# Substitutions in a Minibinder for an Archaeal Alpha/Beta Fold Hydrolase

The target is an alpha/beta fold hydrolase from Archaea. Every structure and every effect on binding described here is a model's reasonable estimate; none has been measured.

Target sequence: MLHGVSGSGEMITPLAQKIIPTGWDLFCPNAETPHHKRGFSWWPLENMEDKSRARGNGSHPYDSLDRAVYSLANVLPAGDLYICGFSQGGAMAMELLSTSAATRIKGLILLGTRVLRPLELKQSIADSEGVICWMHGVKDKIIDLEEARETPQIFEDAGWNVKRLEHEKGHMIPFALQDDLKSWLAHLK

Starting minibinder, the first current lead: MTKEEKRKKFEKVFKKYKEDLIEEAKENGKELDDDDFKDQEEDLGLYLLNFPDETFERFVKQFLN

In silico complex, binder last:
């Protein structure tokens, strides 16, 4: 279970504990980058660590992202994985599909999120299969619904099994959808 | 822990949660208003206030640090 901006593994643990099937192991990591107010971020929002040294070609944001993705991939538990992520954590979940962990990732739960690198994602999943549960709020003012709809479309085009749910709230995981998430996980094939 | 103590801690958590959402919106070039938080407050309450007191206190301690 991957947290959003300014989040921590402890912030998302209560939801994760409610939805995981009996007998599954739960892993809720913190991102490596401290957030300036509290908690952690998966990548530096201002790229603070690297901002004093300009790198050519404007590759700064993706250097920090690539480091975060690599670090996360190296701390994942052994065995088959289902990765759930909200907002920034959902983007990280999809980025993991470009790593050696991809062969163990059987599915993603993508909540209130967007694709950061759509062309790279399409390449990473072209010859693979898996299951996706995608949920997004129609009132989400942080990640617009139209941008969010690119996510399930990319996986559907690659032949993955995708559940779509557009809920009537905003940038959040509605409490009422916990049972839907739990049911979907319990019926995974 | 008393119901009053739990509610006061929830109000601090929600205030911080609201600030975090506003900042995430700004980082995405967006703005939120007070009406955008009604559903979040209700649902966050359902998540947190249903925990055993020990779990709730641990979460609050980590969240407000």
């Amino acid at each position: 279970m991957l947290h959003g901006v300014s989040g921590s593994g402890e912030m998302i643990t209560p939801l994760a504990q409610k939805i995981i099937p009996t007998g599954w192991d739960l892993f809720c990591p913190n991102a490596e980058t401290p957030h300036h107010k509290r908690g952690f971020s998966w990548w530096p929002l201002e790229n603070m660590e690297d901002k004093s040294r300009a790198r050519g070609n404007g590759s700064h944001p993706y250097d920090s992202l690539d480091r975060a993705v690599y670090s996360l991939a190296n701390v994942l538990p052994a065995g088959d994985l289902y990765i759930c992520g909200f907002s920034q954590g959902g983007a990280m979940a999809m980025e993991l599909l470009s790593t050696s962990a991809a062969t163990r990732i059987k599915g993603l739960i993508l909540l209130g999120t967007r694709v950061l690198r759509p062309l790279e994602l399409k390449q990473s999943i072209a010859d693979s299969e898996g299951v996706i549960c995608w949920m997004h709020g129609v009132k989400d003012k942080i990640i617009d619904l139209e941008e969010a709809r690119e996510t399930p479309q990319i996986f559907e085009d690659a032949g993955w099994n995708v559940k779509r749910l557009e809920h009537e709230k905003g940038h959040m995981i509605p409490f009422a959808l916990q049972d839907d998430l739990k049911s979907w996980l319990a019926h995974l094939k | 822990m008393t119901k009053e103590e739990k509610r006061k801690k929830f109000e601090k958590v929600f205030k911080k949660y609201k600030e975090d959402l506003i900042e995430e919106a700004k980082e995405n070039g967006k703005e939120l208003d007070d009406d955008d938080f009604k559903d979040q407050e209700e649902d966050l309450g359902l998540y947190l206030l249903n925990f055993p007191d020990e779990t709730f206190e641990r979460f609050v301690k980590q969240f407000l640090n």

## D43Y with Q62H

Tell me whether D43Y (helix 2) and Q62H (helix 3) together leave the binder binding the target better or worse than the current lead.

Far worse, by prediction, so the starting design remains the lead. There, D43 forms a salt bridge with the target's K169, hydrogen-bonds to the backbone of F175 and packs against M172, P174 and F175. Q62 hydrogen-bonds to the target's E10. The double mutant gets no trustworthy predicted placement, so its new contacts can't be read. Tyrosine is much bulkier than aspartate and may not fit at 43, but the pair can't be separated.

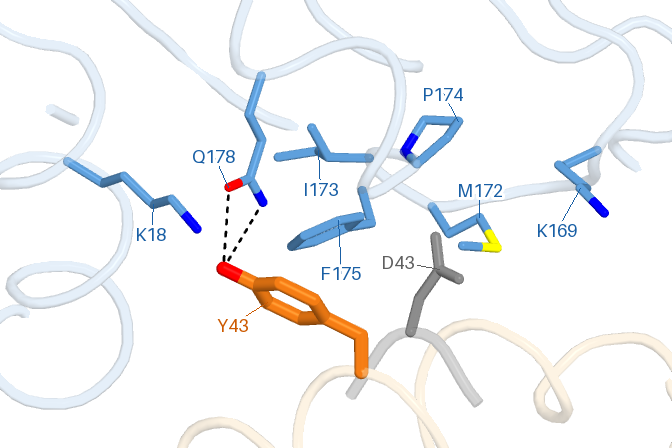
Close-up of D43Y, with the old side chain gray, the new one orange and target residues, including K169, M172 and F175, blue. Throughout, dashed lines are the polar contacts of just the one model drawn; a bond that most other predictions lack is treated as absent in the text.

## E27D with L46F

If it isn't too much trouble, could you let me know whether E27D (helix 1) and L46F (helix 2) are likely to hurt the interaction with the target?

Yes, the pair is predicted to hurt it, and the lead doesn't change. In the lead, E27 packs on the target's L45 and L46 packs on F175. The mutant's pose is too uncertain to show what replaces these contacts. One inference is that leucine's particular shape suits F175 and phenylalanine doesn't reproduce it, though E27D may share the blame.

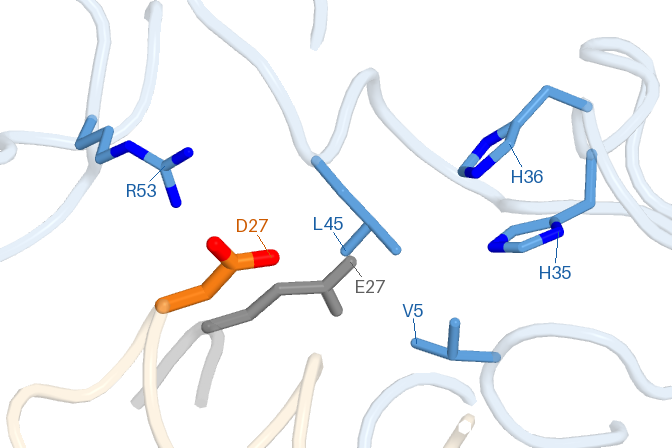
Close-up of E27D, with target residues including H36, L45 and R53.

## A25N

Does the A25N mutant, changed in helix 1, hold on to the target more tightly?

Seemingly not; its predicted grip stays about the same, and the lead is kept. Both alanine and asparagine pack on the target's I142. The pose shifts around them: D20 gains a salt bridge with K37 and Y17 packs on R38, while E23 loses its hydrogen bond to H36 and E24 loses its contacts with S87 and I142. These gains and losses may roughly cancel.

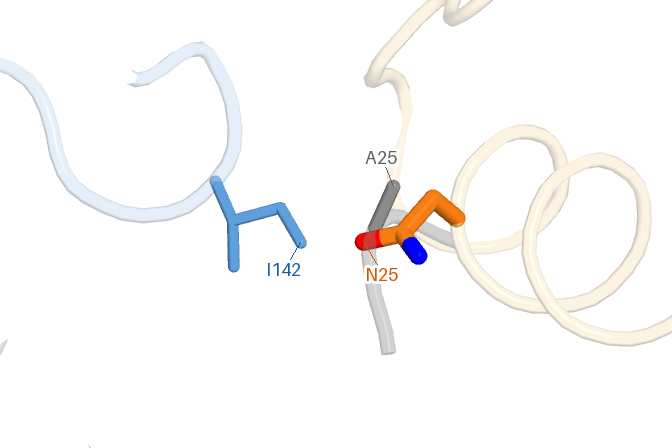
Close-up of A25N beside the target's I142.

## F63W

When you have a moment, I would like to know how the F63W mutant, changed in helix 3, compares with the current lead in its affinity for the target.

It is predicted to outperform the lead, and takes its place. F63 packs on the target's M11 and R38, and its backbone hydrogen-bonds to R38. W63 keeps only the packing on R38, while the binder's N50 newly packs on F175. The contact list doesn't fully explain the gain, but tryptophan's larger aromatic surface may suit the positively charged arginine.

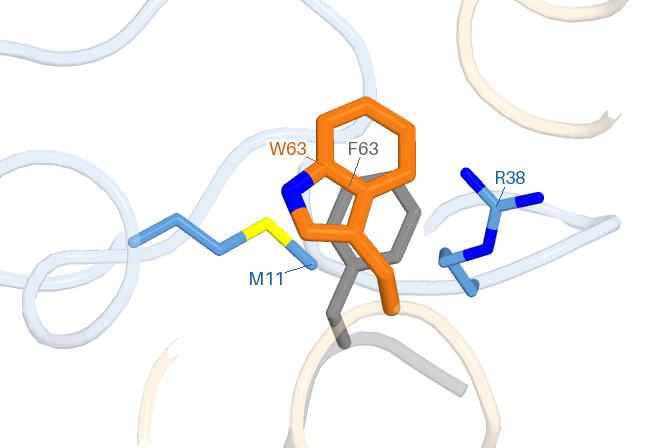
Close-up of F63W, with the target's M11 and R38.

## L46W with Q62M

Tell me whether L46W (helix 2) and Q62M (helix 3) leave the binder binding the target better or worse than the current lead, which now carries W63.

Worse, the model predicts, so the W63 design stays in front. M62 still packs on the target's E10 and M11 but gives up glutamine's hydrogen bond to E10. W46 finds no lasting contact in place of leucine's packing on F175. The pose also shifts, costing E24 its contacts with S87, I142 and H171. Losing the nonpolar contact at F175 probably matters, but the two substitutions arrive together.

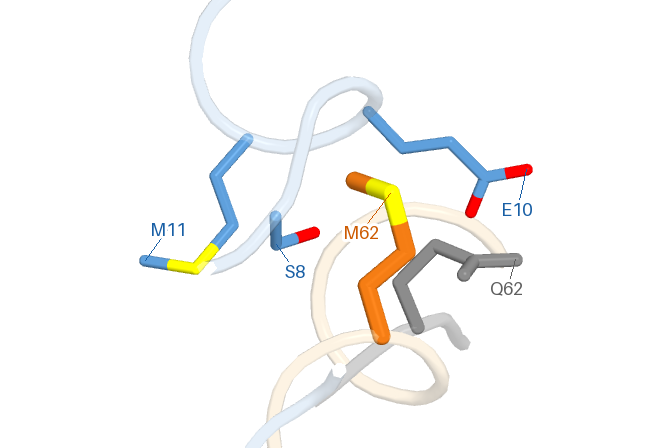
Close-up of Q62M, with the target's S8, E10 and M11.

## E27K

If it isn't too much trouble, could you let me know whether E27K, in helix 1, is likely to hurt the interaction with the target?

Yes, it is predicted to hurt it, and the lead stands. E27 packs on the target's L45 and E49, although its negative charge sits close to that of E49. Lysine removes the repulsion, yet K27 only grazes E49. As the pose shifts, E24 trades its contacts with S87, I142 and H171 for a hydrogen bond to H35. Those losses may outweigh the relief in charge.

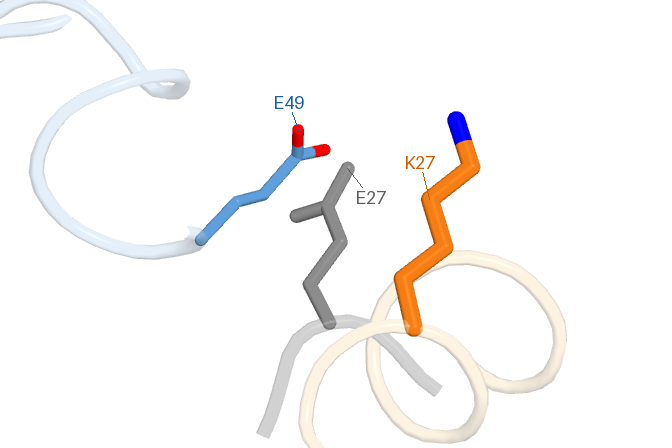
Close-up of E27K, the old binder laid onto the new pose, with the target's E49.

## L46R

Does the L46R mutant, changed in helix 2, hold on to the target more tightly?

Seemingly not; its grip is predicted to loosen, and the lead is unchanged. L46 packs on the target's F175, whereas R46 makes no lasting contact. Nearby, Y47 loses its hydrogen bond to the backbone of I173 and its packing on Q178, and N50 leaves F175. Here the substitution stands alone, and the likely reason is that a charged side chain gives up leucine's nonpolar contact.

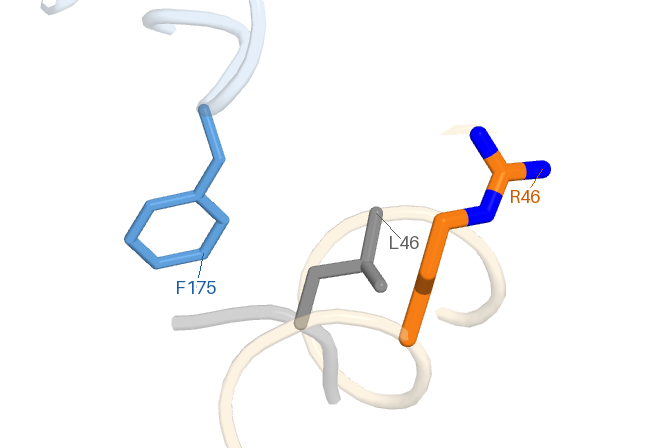
Close-up of L46R beside the target's F175.

## L46I with Q62R

When you have a moment, I would like to know how the mutant with L46I (helix 2) and Q62R (helix 3) compares with the current lead in its affinity for the target.

It is predicted to fall short, so the lead holds. R62 gains a salt bridge with the target's E10, a sensible pairing of opposite charges. I46, though as nonpolar as leucine, loses steady contact with F175. E24 again loses S87, I142 and H171 in a shifted pose. The new salt bridge presumably doesn't repay these losses, whichever substitution causes them.

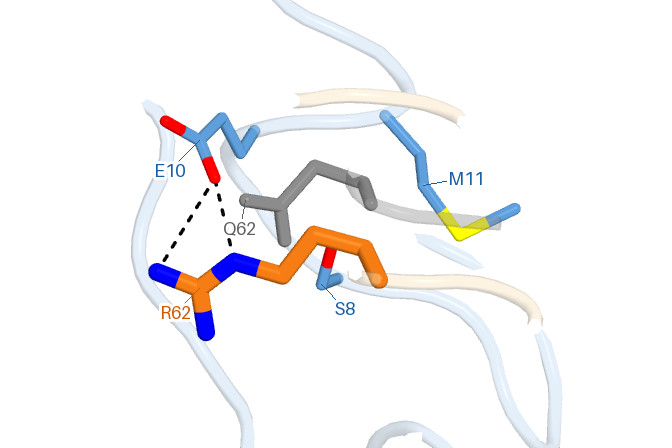
Close-up of Q62R, with the target's S8, E10 and M11.

## N28D

Tell me whether N28D, in helix 1, leaves the binder binding the target better or worse than the current lead.

Worse, by prediction, and the lead carries on. N28 hydrogen-bonds to the target's R114 and packs on I142. D28 turns instead to K51, forming a salt bridge. The pose shifts and E24 loses its contacts with S87, I142 and H171. The added negative charge finds a partner, but apparently at the expense of a better-placed set of contacts.

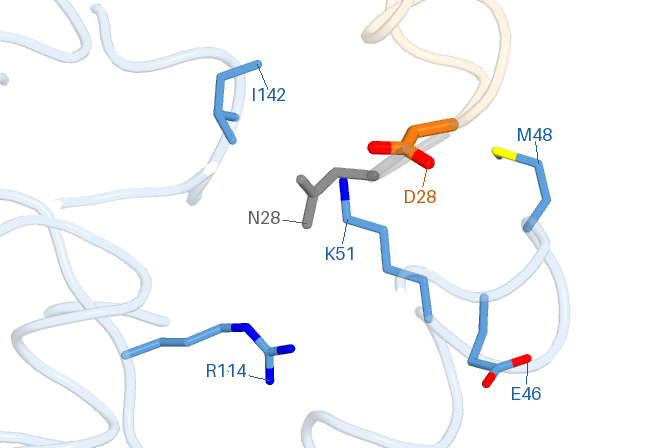
Close-up of N28D, with target residues including K51, R114 and I142.

## D36Y

If it isn't too much trouble, could you let me know whether D36Y, in helix 2, is likely to hurt the interaction with the target?

Yes, and the predicted harm is large, so the lead is retained. D36 packs on the target's K141 and forms a salt bridge with it. With tyrosine, the model no longer settles on a reliable pose. Tyrosine lacks the negative charge that pairs with lysine, which is a likely part of the problem.

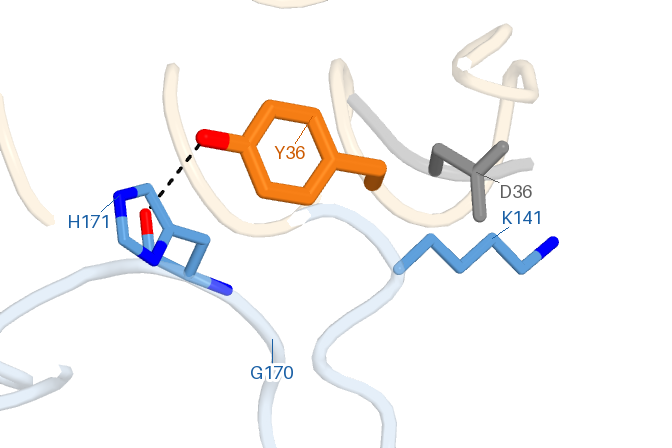
Close-up of D36Y, with the target's K141, G170 and H171.

## Q40E

Does the Q40E mutant, changed in helix 2, hold on to the target more tightly?

Seemingly not; its grip is predicted to be far weaker, and the lead remains. Q40 packs on the target's M172, but no dependable pose emerges for E40. The two side chains are nearly the same size, so the added negative charge, unhelpful beside a nonpolar methionine, is the natural suspect. The known contacts don't account for so large a drop.

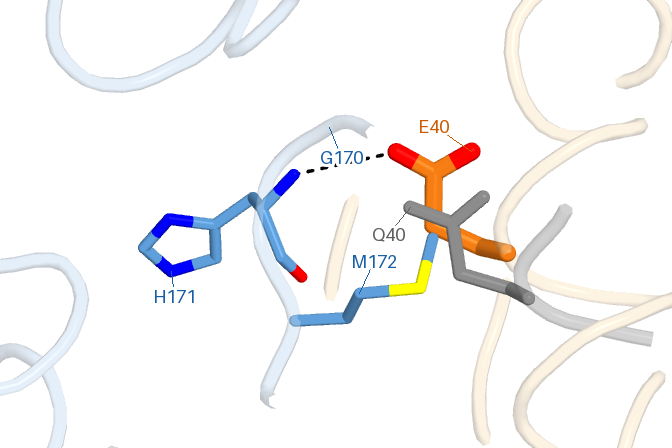
Close-up of Q40E, with the target's G170, H171 and M172.

## D20E with D43N

When you have a moment, I would like to know how the mutant with D20E (helix 1) and D43N (helix 2) compares with the current lead in its affinity for the target.

It is predicted to outperform the lead, and both substitutions carry forward. E20 keeps the salt bridge with the target's R38 and adds packing on S6 and R38. N43 gives up the salt bridge with K169 but hydrogen-bonds to the backbones of both I173 and F175. Asparagine is close to aspartate in size and still polar, which may let it stay in place. The shares of credit are unknown.

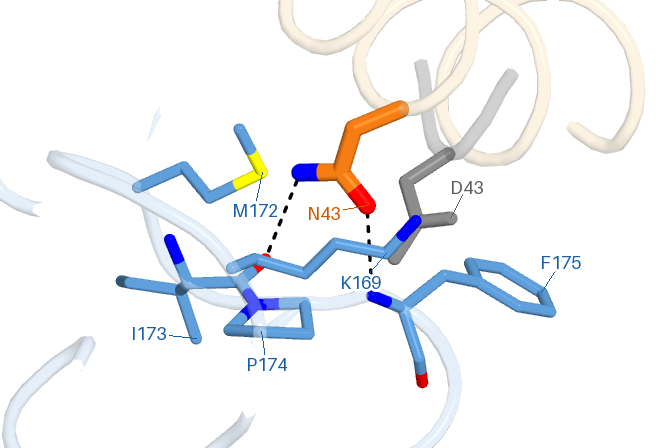
Close-up of D43N, with target residues including K169, I173 and F175.

## L46Y with F59Q

Tell me whether L46Y (helix 2) and F59Q (helix 3) leave the binder binding the target better or worse than the current lead.

Far worse, the model predicts, and the lead with E20 and N43 persists. In it, L46 packs on the target's F175 and F59 on M11. The mutant has no pose firm enough to read. Both substitutions put a more polar side chain against a nonpolar partner, which may be the trouble, though neither is tested alone here.

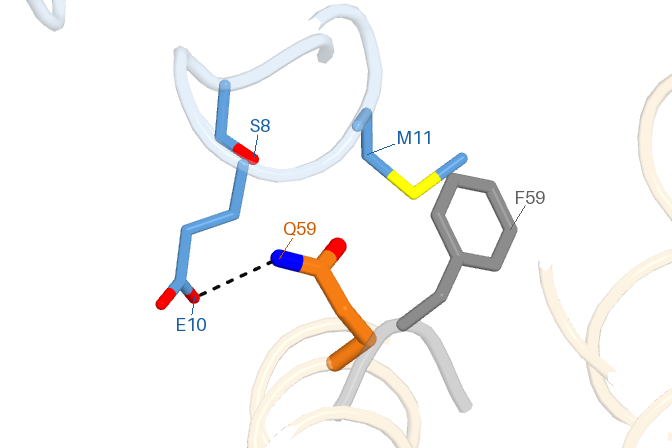
Close-up of F59Q, with the target's S8, E10 and M11.

## Q62F

If it isn't too much trouble, could you let me know whether Q62F, in helix 3, is likely to hurt the interaction with the target?

No, it is predicted to help, and F62 joins the lead. Q62 now hydrogen-bonds to the target's S8. F62 exchanges that bond for packing on S8, M11, R38 and G39. Elsewhere, E23 pairs with K37 and D39 with K169. A large aromatic side chain probably covers more of this surface than glutamine does.

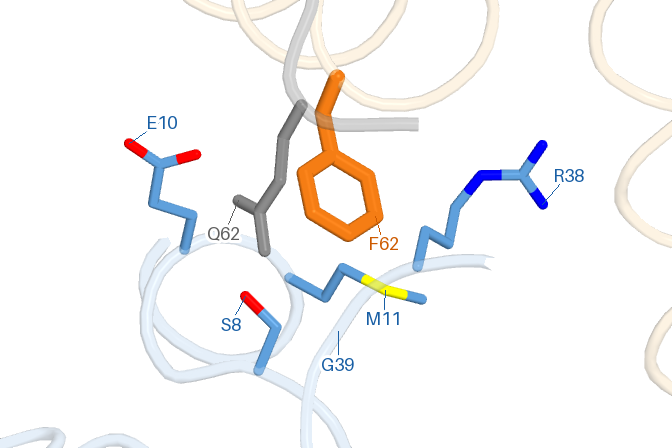
Close-up of Q62F, with target residues including S8, M11 and R38.

## E27K with E42Y

Does the mutant with E27K (helix 1) and E42Y (helix 2) hold on to the target more tightly?

Seemingly yes, by prediction, and it becomes the lead. Neither new side chain does much at the interface: K27 only brushes the target's L45, and Y42 has no lasting contact. The gains lie elsewhere, with N28 hydrogen-bonding to D144 and the backbone of K141, and E31's backbone bonding to K141. E23 loses H36, N50 loses F175 and T55 loses P14. The contacts don't show how the substitutions bring this about. E27K alone fares worse in an earlier lead, so its effect may depend on its company.

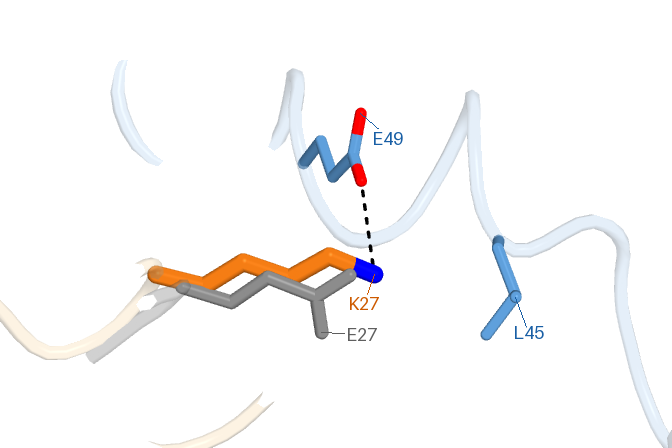
Close-up of E27K, the old binder laid onto the new pose, with the target's L45 and E49.

## The design that results

This last mutant is the overall best, predicted to bind far better than the start. It carries D20E, E27K, E42Y, D43N, Q62F and F63W.

Final sequence: MTKEEKRKKFEKVFKKYKEELIEEAKKNGKELDDDDFKDQEYNLGLYLLNFPDETFERFVKFWLN

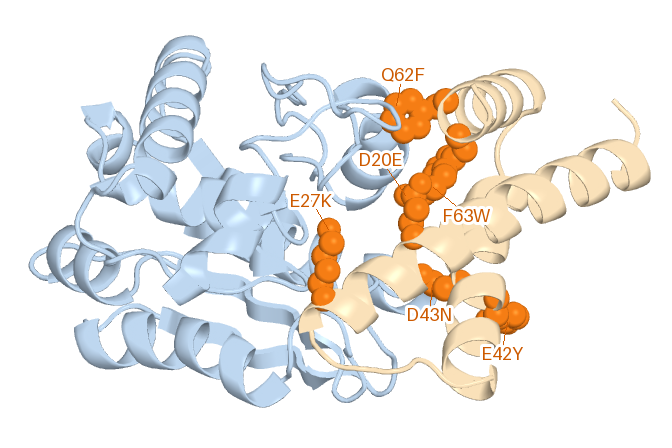
The whole final complex, target pale blue and binder pale orange, with the side chains that differ from the start as orange spheres.

## What this target wants from a binder

The predictions favor acidic side chains facing the target's lysines and arginine: E20 at R38, E23 at K37, D33 and D36 at K141, and D39 at K139 and K169. Replacing D36 with tyrosine is predicted to be very costly. K30 and R58 supply the opposite charge for D144 and E10.

Around F175, they favor leucine at 46. Every replacement tried there accompanies a worse prediction, though only arginine is tested alone. Position 43 favors a compact polar side chain that reaches the backbones of I173 and F175; asparagine appears in a better pair, tyrosine in a far worse one. Q40 is best left uncharged beside M172.

In helix 3, large aromatics look best: F62 and W63 each help when tested alone, and F59 is probably worth keeping against M11 and P14. In helix 1, N28 is better kept than made acidic, while A25 tolerates asparagine. Position 27 remains unsettled, since lysine there is predicted to hurt alone but appears in a better pair.

The main things to avoid are losing charge partners at K141, putting polar or ill-fitting side chains against F175, and counting a new salt bridge as a gain when the pose shifts and other contacts disappear.